The target is a DUF1330 domain-containing protein from Alphaproteobacteria.

Target sequence: MPKGYIIGHLNIQNMEAFRVGYASKVGDLVSEVGGKFLVRGGNVAYREGDKADLDVVAEFPDIGTAEAFLASDSYKAIEPARKENTTGLFKLVEGV

Starting binder sequence: SKESEDLYELLEQLFKGFKSDYEELAEEAKERGLDKEFKELKEEFEKFKKMIDEADPEDEEDIEELEKVFSKLLKLRDELEAVLEENR

Structure prediction before any mutation:
Amino acid sequence: MPKGYIIGHLNIQNMEAFRVGYASKVGDLVSEVGGKFLVRGGNVAYREGDKADLDVVAEFPDIGTAEAFLASDSYKAIEPARKENTTGLFKLVEGV
Amino acid sequence: SKESEDLYELLEQLFKGFKSDYEELAEEAKERGLDKEFKELKEEFEKFKKMIDEADPEDEEDIEELEKVFSKLLKLRDELEAVLEENR
């Protein structure tokens, strides 16, 4: 089954609010459904186009699992802290 | 604690990405003769670099102070980018 990927390129508007409400909590939630981060920040060795403060790639067992995760009550509880305190790209993409 | 160690790791990764932005801005400021405008960002960057090297990942106060300085780095970077956009 193709994996599911949450891919994000985020600019952080309020670091403390983003950290407290979202970043400190999302890792455990991703792990609970069998997902893992492949990228969560890190050195940008090459870039064309706009920059981002934080690049993320989270891998899930399949896209259905990732869809259910984003729809879950647990994720919805922390989602506002990301949306309100970051800008940028955030998408769910099916892998090959 | 696990929470402070997780925040330390996040800040370390964010800083790795920030270094790329910093290096680009340093070069552009030098090319455009804006060393004075770059000075505060440079000072805070070196401050953060020393602090993260010396921080105890389990000490919540160390990690909270790191976050405060990183927030300032983001602000100073955005301010300098605005200056560069105005003069293009």
């Amino acid at each position: 089954m193709p994996k599911g990927y949450i891919i994000g390129h985020l600019n952080i508007q309020n670091m403390e609010a983003f950290r407290v409400g979202y970043a400190s909590k999302v890792g455990d939630l991703v792990s609970e459904v069998g997902g893992k981060f492949l990228v969560r920040g890190g050195n940008v060795a090459y870039r064309e186009g706009d920059k981002a403060d934080l690049d993320v790639v989270a891998e899930f067992p399949d896209i259905g699992t990732a869809e259910a995760f984003l729809a879950s009550d647990s994720y919805k509880a922390i989602e506002p802290a990301r949306k309100e305190n970051t800008t940028g790209l955030f998408k769910l993409v099916e892998g090959v | 604690s696990k929470e402070s160690e997780d925040l330390y790791e996040l800040l370390e990764q964010l800083f790795k990405g920030f270094k790329s932005d910093y290096e680009e801005l340093a070069e552009e400021a030098k090319e455009r003769g804006l060393d004075k405008e770059f000075k505060e960002l440079k000072e805070e960057f070196e401050k953060f670099k020393k602090m993260i090297d010396e921080a105890d990942p389990e000490d919540e106060e160390d990690i909270e102070e790191l976050e405060k300085v990183f927030s300032k780095l983001l602000k100073l970077r955005d301010e300098l980018e605005a200056v560069l956009e105005e003069n293009r």

All structures and outcomes here are computed, with each effect judged by comparing predicted interfaces rather than by measurement.

The first step changes the binder's aspartate 21 to asparagine, and the design ranks far higher. Asp21 in helix 1 lies against target Lys51 but also near the negative charge of target Asp53. The neutral amide keeps the lysine contact and probably helps by removing that repulsion. Binder Leu74 also gains contact with target Ile12. This design becomes the parent sequence.

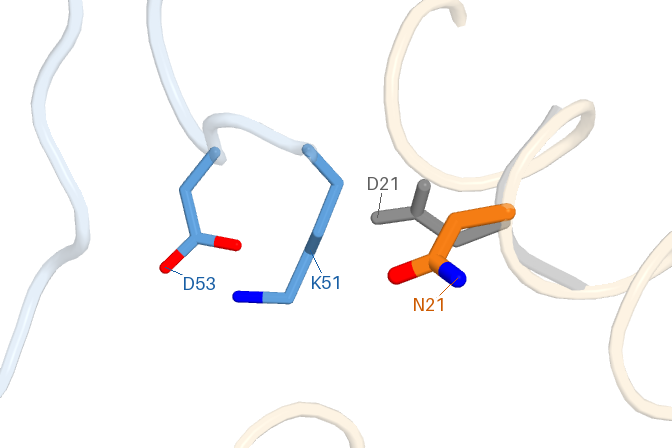
Aspartate 21 to asparagine near target Lys51 and Asp53, with the old side chain gray, the new one orange and target residues blue. In every panel, a dashed line is a polar contact in that particular model; a bond that most other predictions lack is treated as absent in the text.

Next come serine 20 to phenylalanine, phenylalanine 70 to tyrosine and serine 71 to glycine, which together rank worse. Phe20 covers target Val44, Tyr46 and Arg47, where serine only grazed the valine. In helix 3, Tyr70 rests against target Met15, while Gly71 loses a faint contact with it. The added packing does not explain the decline, and the parent sequence stays.

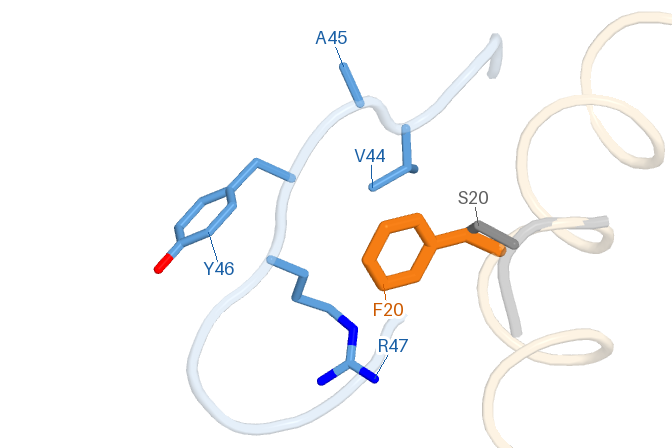
Serine 20 to phenylalanine, with target Val44, Tyr46 and Arg47.

Changing leucine 10 to valine is predicted to be severely damaging. The shorter side chain leaves target Met15 for Arg19 and Ala23, and binder Glu67 and Leu74 lose their packing on target Met15 and Ile12, respectively. Valine seems too small to seat helix 1 as before, so leucine is kept.

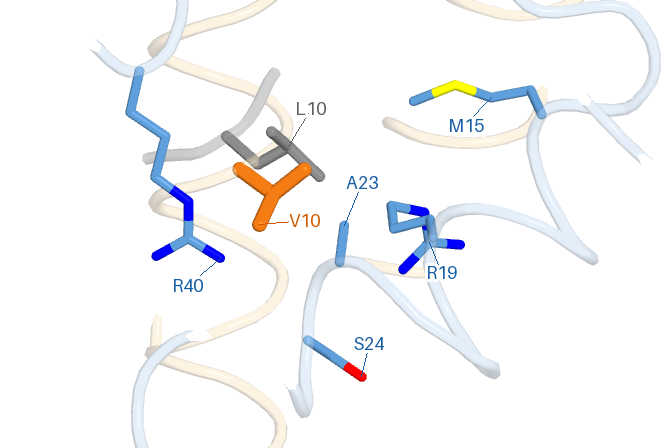
Leucine 10 to valine, with target Met15, Arg19 and Ala23.

The following step combines glycine 17 to glutamine, serine 20 to phenylalanine and aspartate 78 to arginine. The design is predicted to bind more tightly and becomes the parent sequence. Gln17 keeps glycine's backbone hydrogen bond to target Gly42 and reaches target Val44, Asp53, Leu54 and Asp55. Its amide, both donor and acceptor, suits the polar groups there, and it hydrogen bonds to the backbone of Ala52 and Asp55 and to the Asp55 side chain.

Phe20 again covers target Val44, Tyr46 and Arg47. Arg78, unlike the disengaged aspartate, bonds to the backbone of target Ile12 and lies against Gln13. Binder Asn21 also gains a hydrogen bond to the target's Ala52 backbone. No single swap can take the credit.

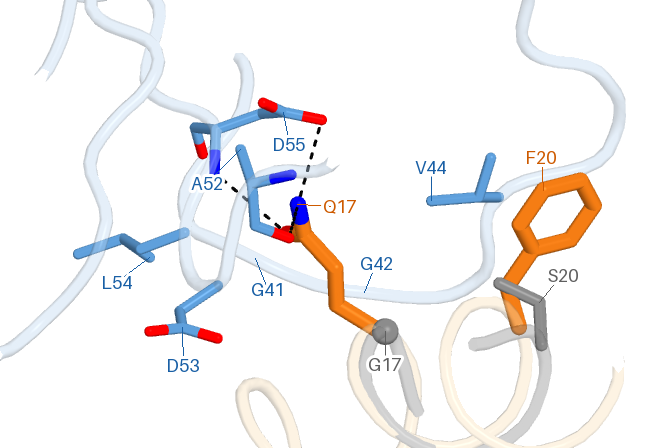
Glycine 17 to glutamine and serine 20 to phenylalanine, with target Gly42, Val44, Ala52 and Asp55.

With leucine 14 to tryptophan, phenylalanine 20 to tyrosine and phenylalanine 70 to methionine, the binder ranks far lower. Trp14 adds target Phe18 and Ala23 to leucine's partners, Ile12, Met15 and Leu54. Tyr20 adds a hydrogen bond to the target's Arg47 backbone, and Met70 meets target Met15. However, binder Leu10 shifts off Met15, suggesting that the bulky indole crowds its neighbor. None of these swaps is retained.

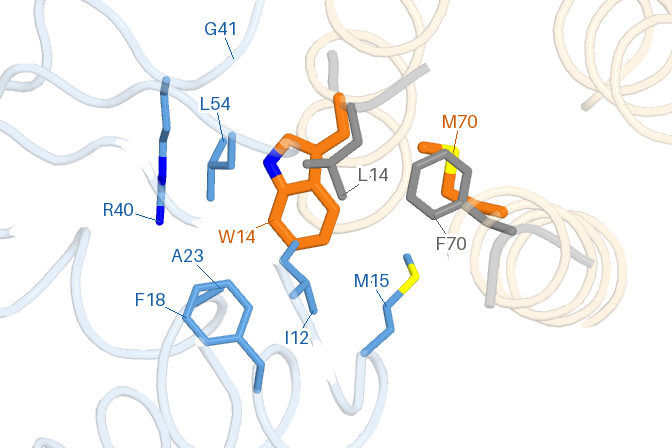
Leucine 14 to tryptophan and phenylalanine 70 to methionine, with target Ile12, Met15, Phe18 and Leu54.

Leucine 7 to glutamine, leucine 14 to histidine and leucine 74 to tyrosine are, as a set, strongly disfavored by the calculation. Gln7 largely withdraws from target Arg19, and His14 trades packing on target Ile12 and Met15 for a hydrogen bond to that arginine. Tyr74 bonds to target Asp53 and the Ile12 backbone, but binder Gln13 loses its backbone bond to target Gly42. A polar ring may fit poorly in the hydrophobic patch around position 14. The parent sequence stands.

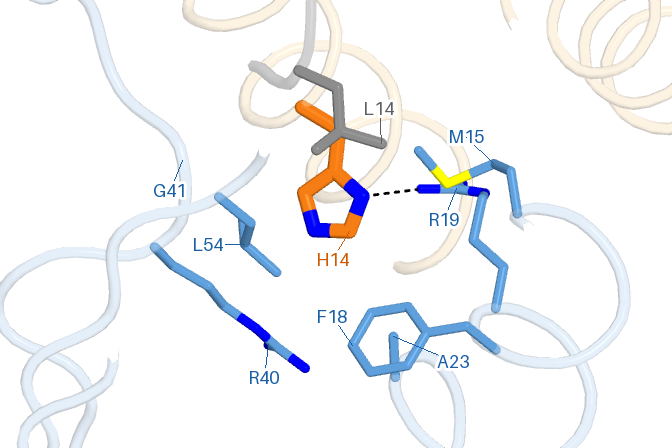
Leucine 14 to histidine, with target Met15, Arg19 and Leu54.

A lone swap of glutamine 17 to leucine gives a design predicted to bind more weakly. Leucine occupies much the same site, but the hydrogen bonds to target Ala52 and Asp55 disappear, as does the backbone bond to Gly42. Filling this space is apparently not enough without polar pairing, and glutamine stays.

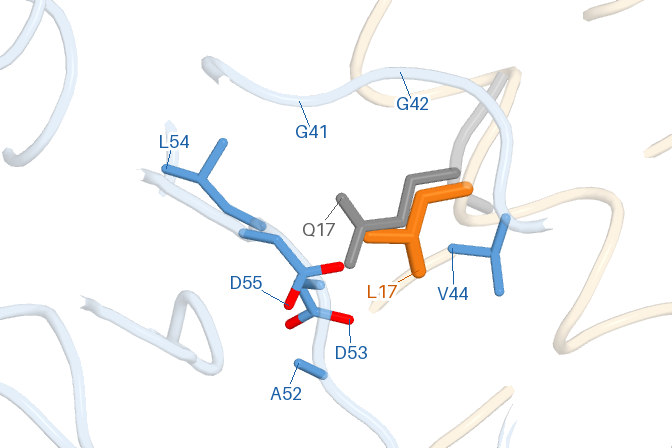
Glutamine 17 to leucine, with target Gly42, Ala52 and Asp55.

The next step makes three swaps: leucine 14 to isoleucine, lysine 16 to arginine and asparagine 21 to arginine. It ranks much worse and is set aside. Ile14 loses target Ile12, while Arg16 extends from target Gly42 to Asn43. Arg21 gives up the bond to target Ala52 and brings positive charge near target Arg47 and Lys51, and the salt bridge from binder Glu24 to Lys51 is lost. Repulsion is a plausible cause, though poorer packing at position 14 may contribute.

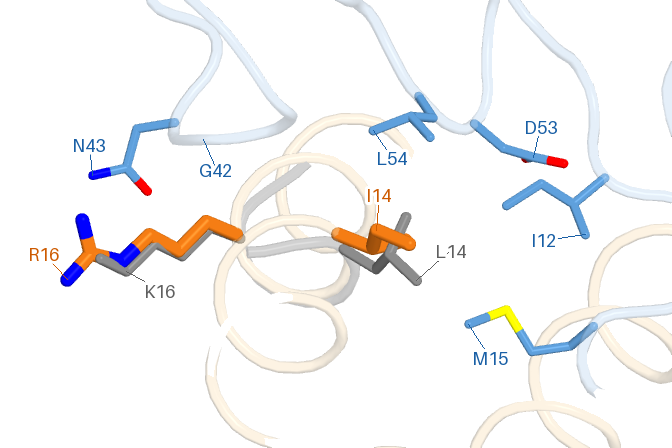
Leucine 14 to isoleucine and lysine 16 to arginine, with target Ile12, Met15, Gly42 and Asn43.

In helix 3, leucine 74 to isoleucine, arginine 78 to valine and glutamate 81 to arginine prove highly damaging in the prediction. Ile74 keeps target Ile12 but loses Asp53, and Val78 makes no lasting contact with the target. Arg81 places a like charge beside target Lys51, which glutamate only brushed. Positive charge near this lysine is again a suspect, and the parent sequence is unchanged.

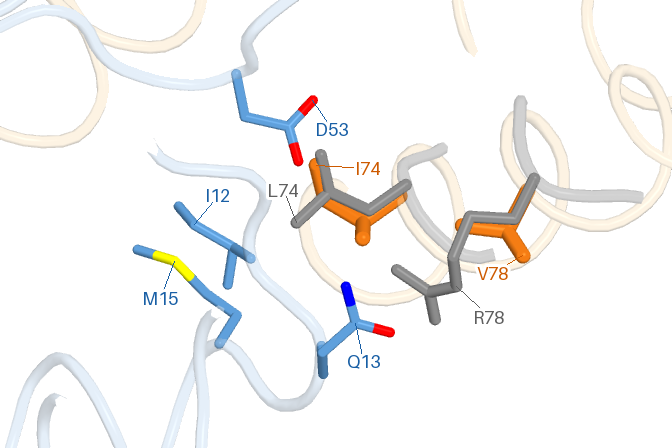
Leucine 74 to isoleucine and arginine 78 to valine, with target Ile12, Gln13 and Asp53.

After glutamate 28 to aspartate, serine 71 to valine and arginine 77 to lysine, the design ranks about the same. Position 28 remains away from the target, Val71 makes fuller contact with target Met15, and Lys77 preserves the salt bridge to target Asp53. These mostly conservative swaps bring no clear gain and are not adopted.

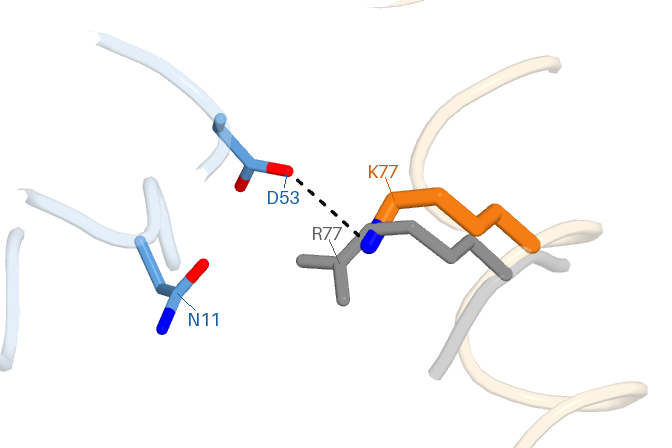
Arginine 77 to lysine, with target Asn11 and Asp53.

The binder ranks lower with leucine 7 to arginine, glutamine 13 to asparagine and phenylalanine 20 to methionine. Arg7 still lies against target Arg19, but now sets like charges together. Asn13 keeps its hold on target Gly41 and Gly42 and adds a bond to the Arg40 backbone, while Met20 touches the same residues as phenylalanine. The charge clash may be responsible, along with binder Leu10 and Leu14 losing target Met15 and Ile12, respectively. The swaps are dropped.

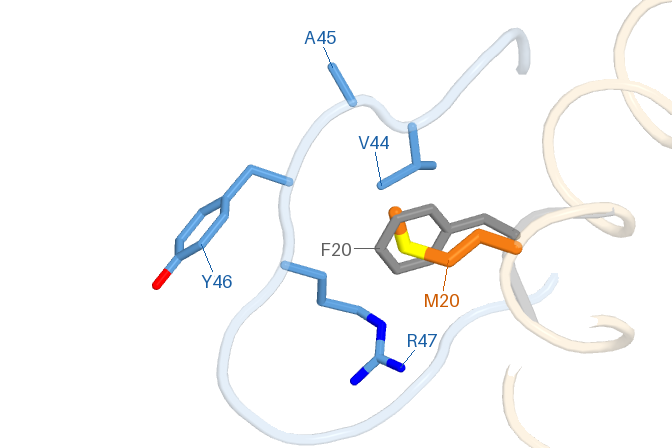
Phenylalanine 20 to methionine, with target Val44, Tyr46 and Arg47.

Serine 71 to glycine, arginine 77 to methionine and arginine 78 to lysine are predicted to be tolerated, with little net effect. Gly71, like serine, only skims target Met15. Met77 surrenders the salt bridge to target Asp53, but Lys78 takes it up while still bonding to the target's Ile12 backbone. The positive charge can apparently come from either position. The parent sequence is kept.

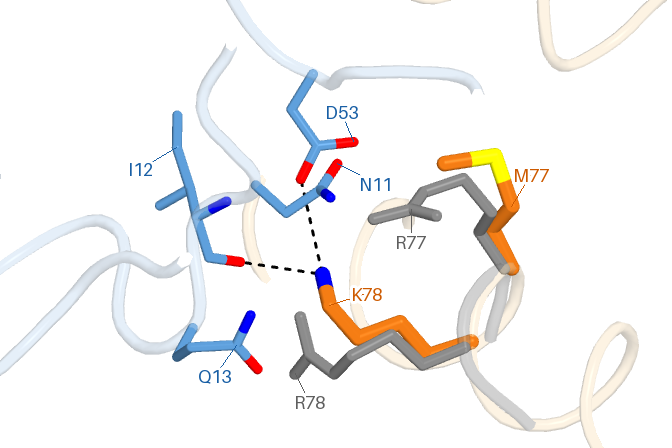
Arginine 78 to lysine and arginine 77 to methionine, with target Ile12 and Asp53.

Changing only arginine 78 to glutamine leaves the ranking essentially level. Glutamine loses the hydrogen bond to target Ile12 and makes only glancing contact with it and target Gln13. Arginine remains, but these contacts seem dispensable, which points toward positions 17 and 20 as the source of the earlier gain.

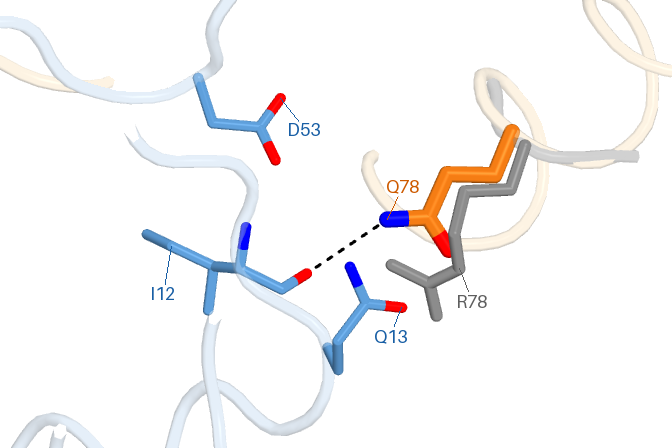
Arginine 78 to glutamine, with target Ile12, Gln13 and Asp53.

The calculation is indifferent to leucine 84 to isoleucine. Neither side chain engages the target from this late position in helix 3, so the parent sequence keeps its leucine.

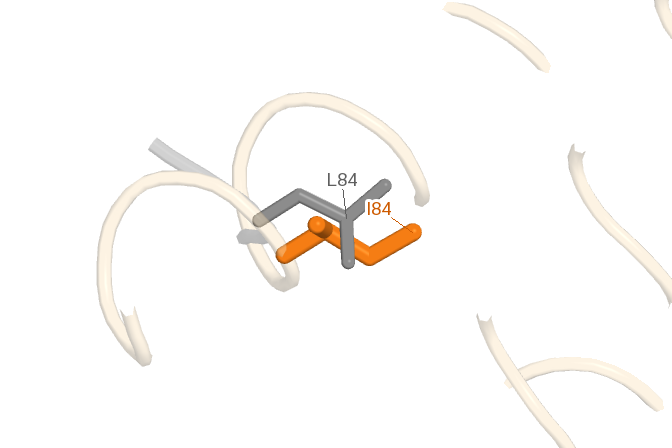
Leucine 84 to isoleucine, with no target residue near enough to draw.

Leucine 14 to methionine is predicted to be tolerated, without advantage, and is not carried forward. Methionine packs against the same target residues, Ile12, Met15 and Leu54, although binder Leu10 loses Met15. A flexible hydrophobic chain of similar size appears to fit here, whereas tryptophan, histidine and isoleucine each belonged to a combination that ranked far lower.

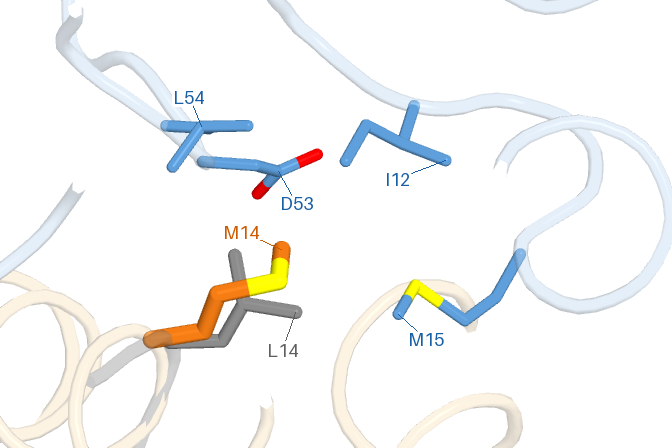
Leucine 14 to methionine, with target Ile12, Met15 and Leu54.

A further step brings leucine 10 to phenylalanine, glutamate 64 to leucine and glutamate 81 to aspartate. It is favored by the calculation, and all three swaps are kept. Phe10 retains target Met15 and extends to Phe18, Ala23 and Leu54, spanning more of the hydrophobic patch. Leu64 just brushes target Arg19 from a previously unengaged position, and Asp81 turns a faint contact with target Lys51 into a salt bridge. A benefit from the larger ring would fit the poor result with valine, but its share is not isolated.

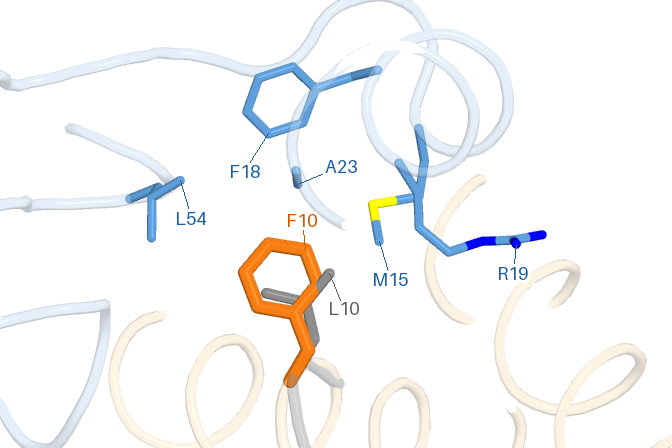
Leucine 10 to phenylalanine, with target Met15, Phe18, Ala23 and Leu54.

This last design is the best overall, ranking far above the start with a confidently predicted interface. It carries Phe10, Gln17, Phe20, Asn21, Leu64, Arg78 and Asp81.

Final binder sequence: SKESEDLYEFLEQLFKQFKFNYEELAEEAKERGLDKEFKELKEEFEKFKKMIDEADPEDEEDILELEKVFSKLLKLRRELDAVLEENR

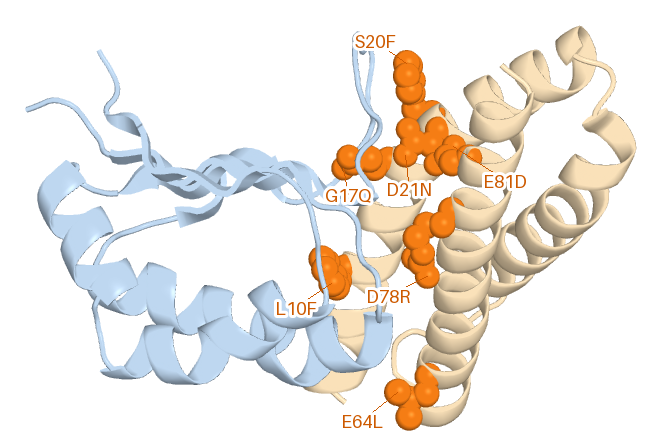
The final complex, with the target pale blue, the binder pale orange and side chains that differ from the start as orange spheres.

The predictions favor a binder whose first helix carries most of the interface. Against the target's hydrophobic patch around Met15 and Leu54, they favor a large nonpolar side chain at binder position 10 and leucine or methionine at 14. Further along, they favor amides: Gln17 to hydrogen bond with target Ala52 and Asp55, and Asn21 to sit without charge between target Lys51 and Asp53. Backbone bonds from binder positions 13 and 17 to target Gly42 hold this stretch in the model, and Phe20 covers target Val44, Tyr46 and Arg47.

Around this core, the favored design pairs opposite charges: binder Glu24 with target Arg47 and Lys51, Asp81 with Lys51, Glu67 with Arg19, and Arg77 with Asp53. Binder Leu74 adds packing on target Ile12 and Met15, while positions 28, 71, 78 and 84 appear permissive.

The clearest things to avoid are valine at binder position 10, leucine at 17 and aspartate at 21. Evidence from combined swaps also argues, less firmly, against bulky, polar or beta-branched residues at 14, and against positive charge at 7, 21 or 81, where it faces the target's own arginines and lysine.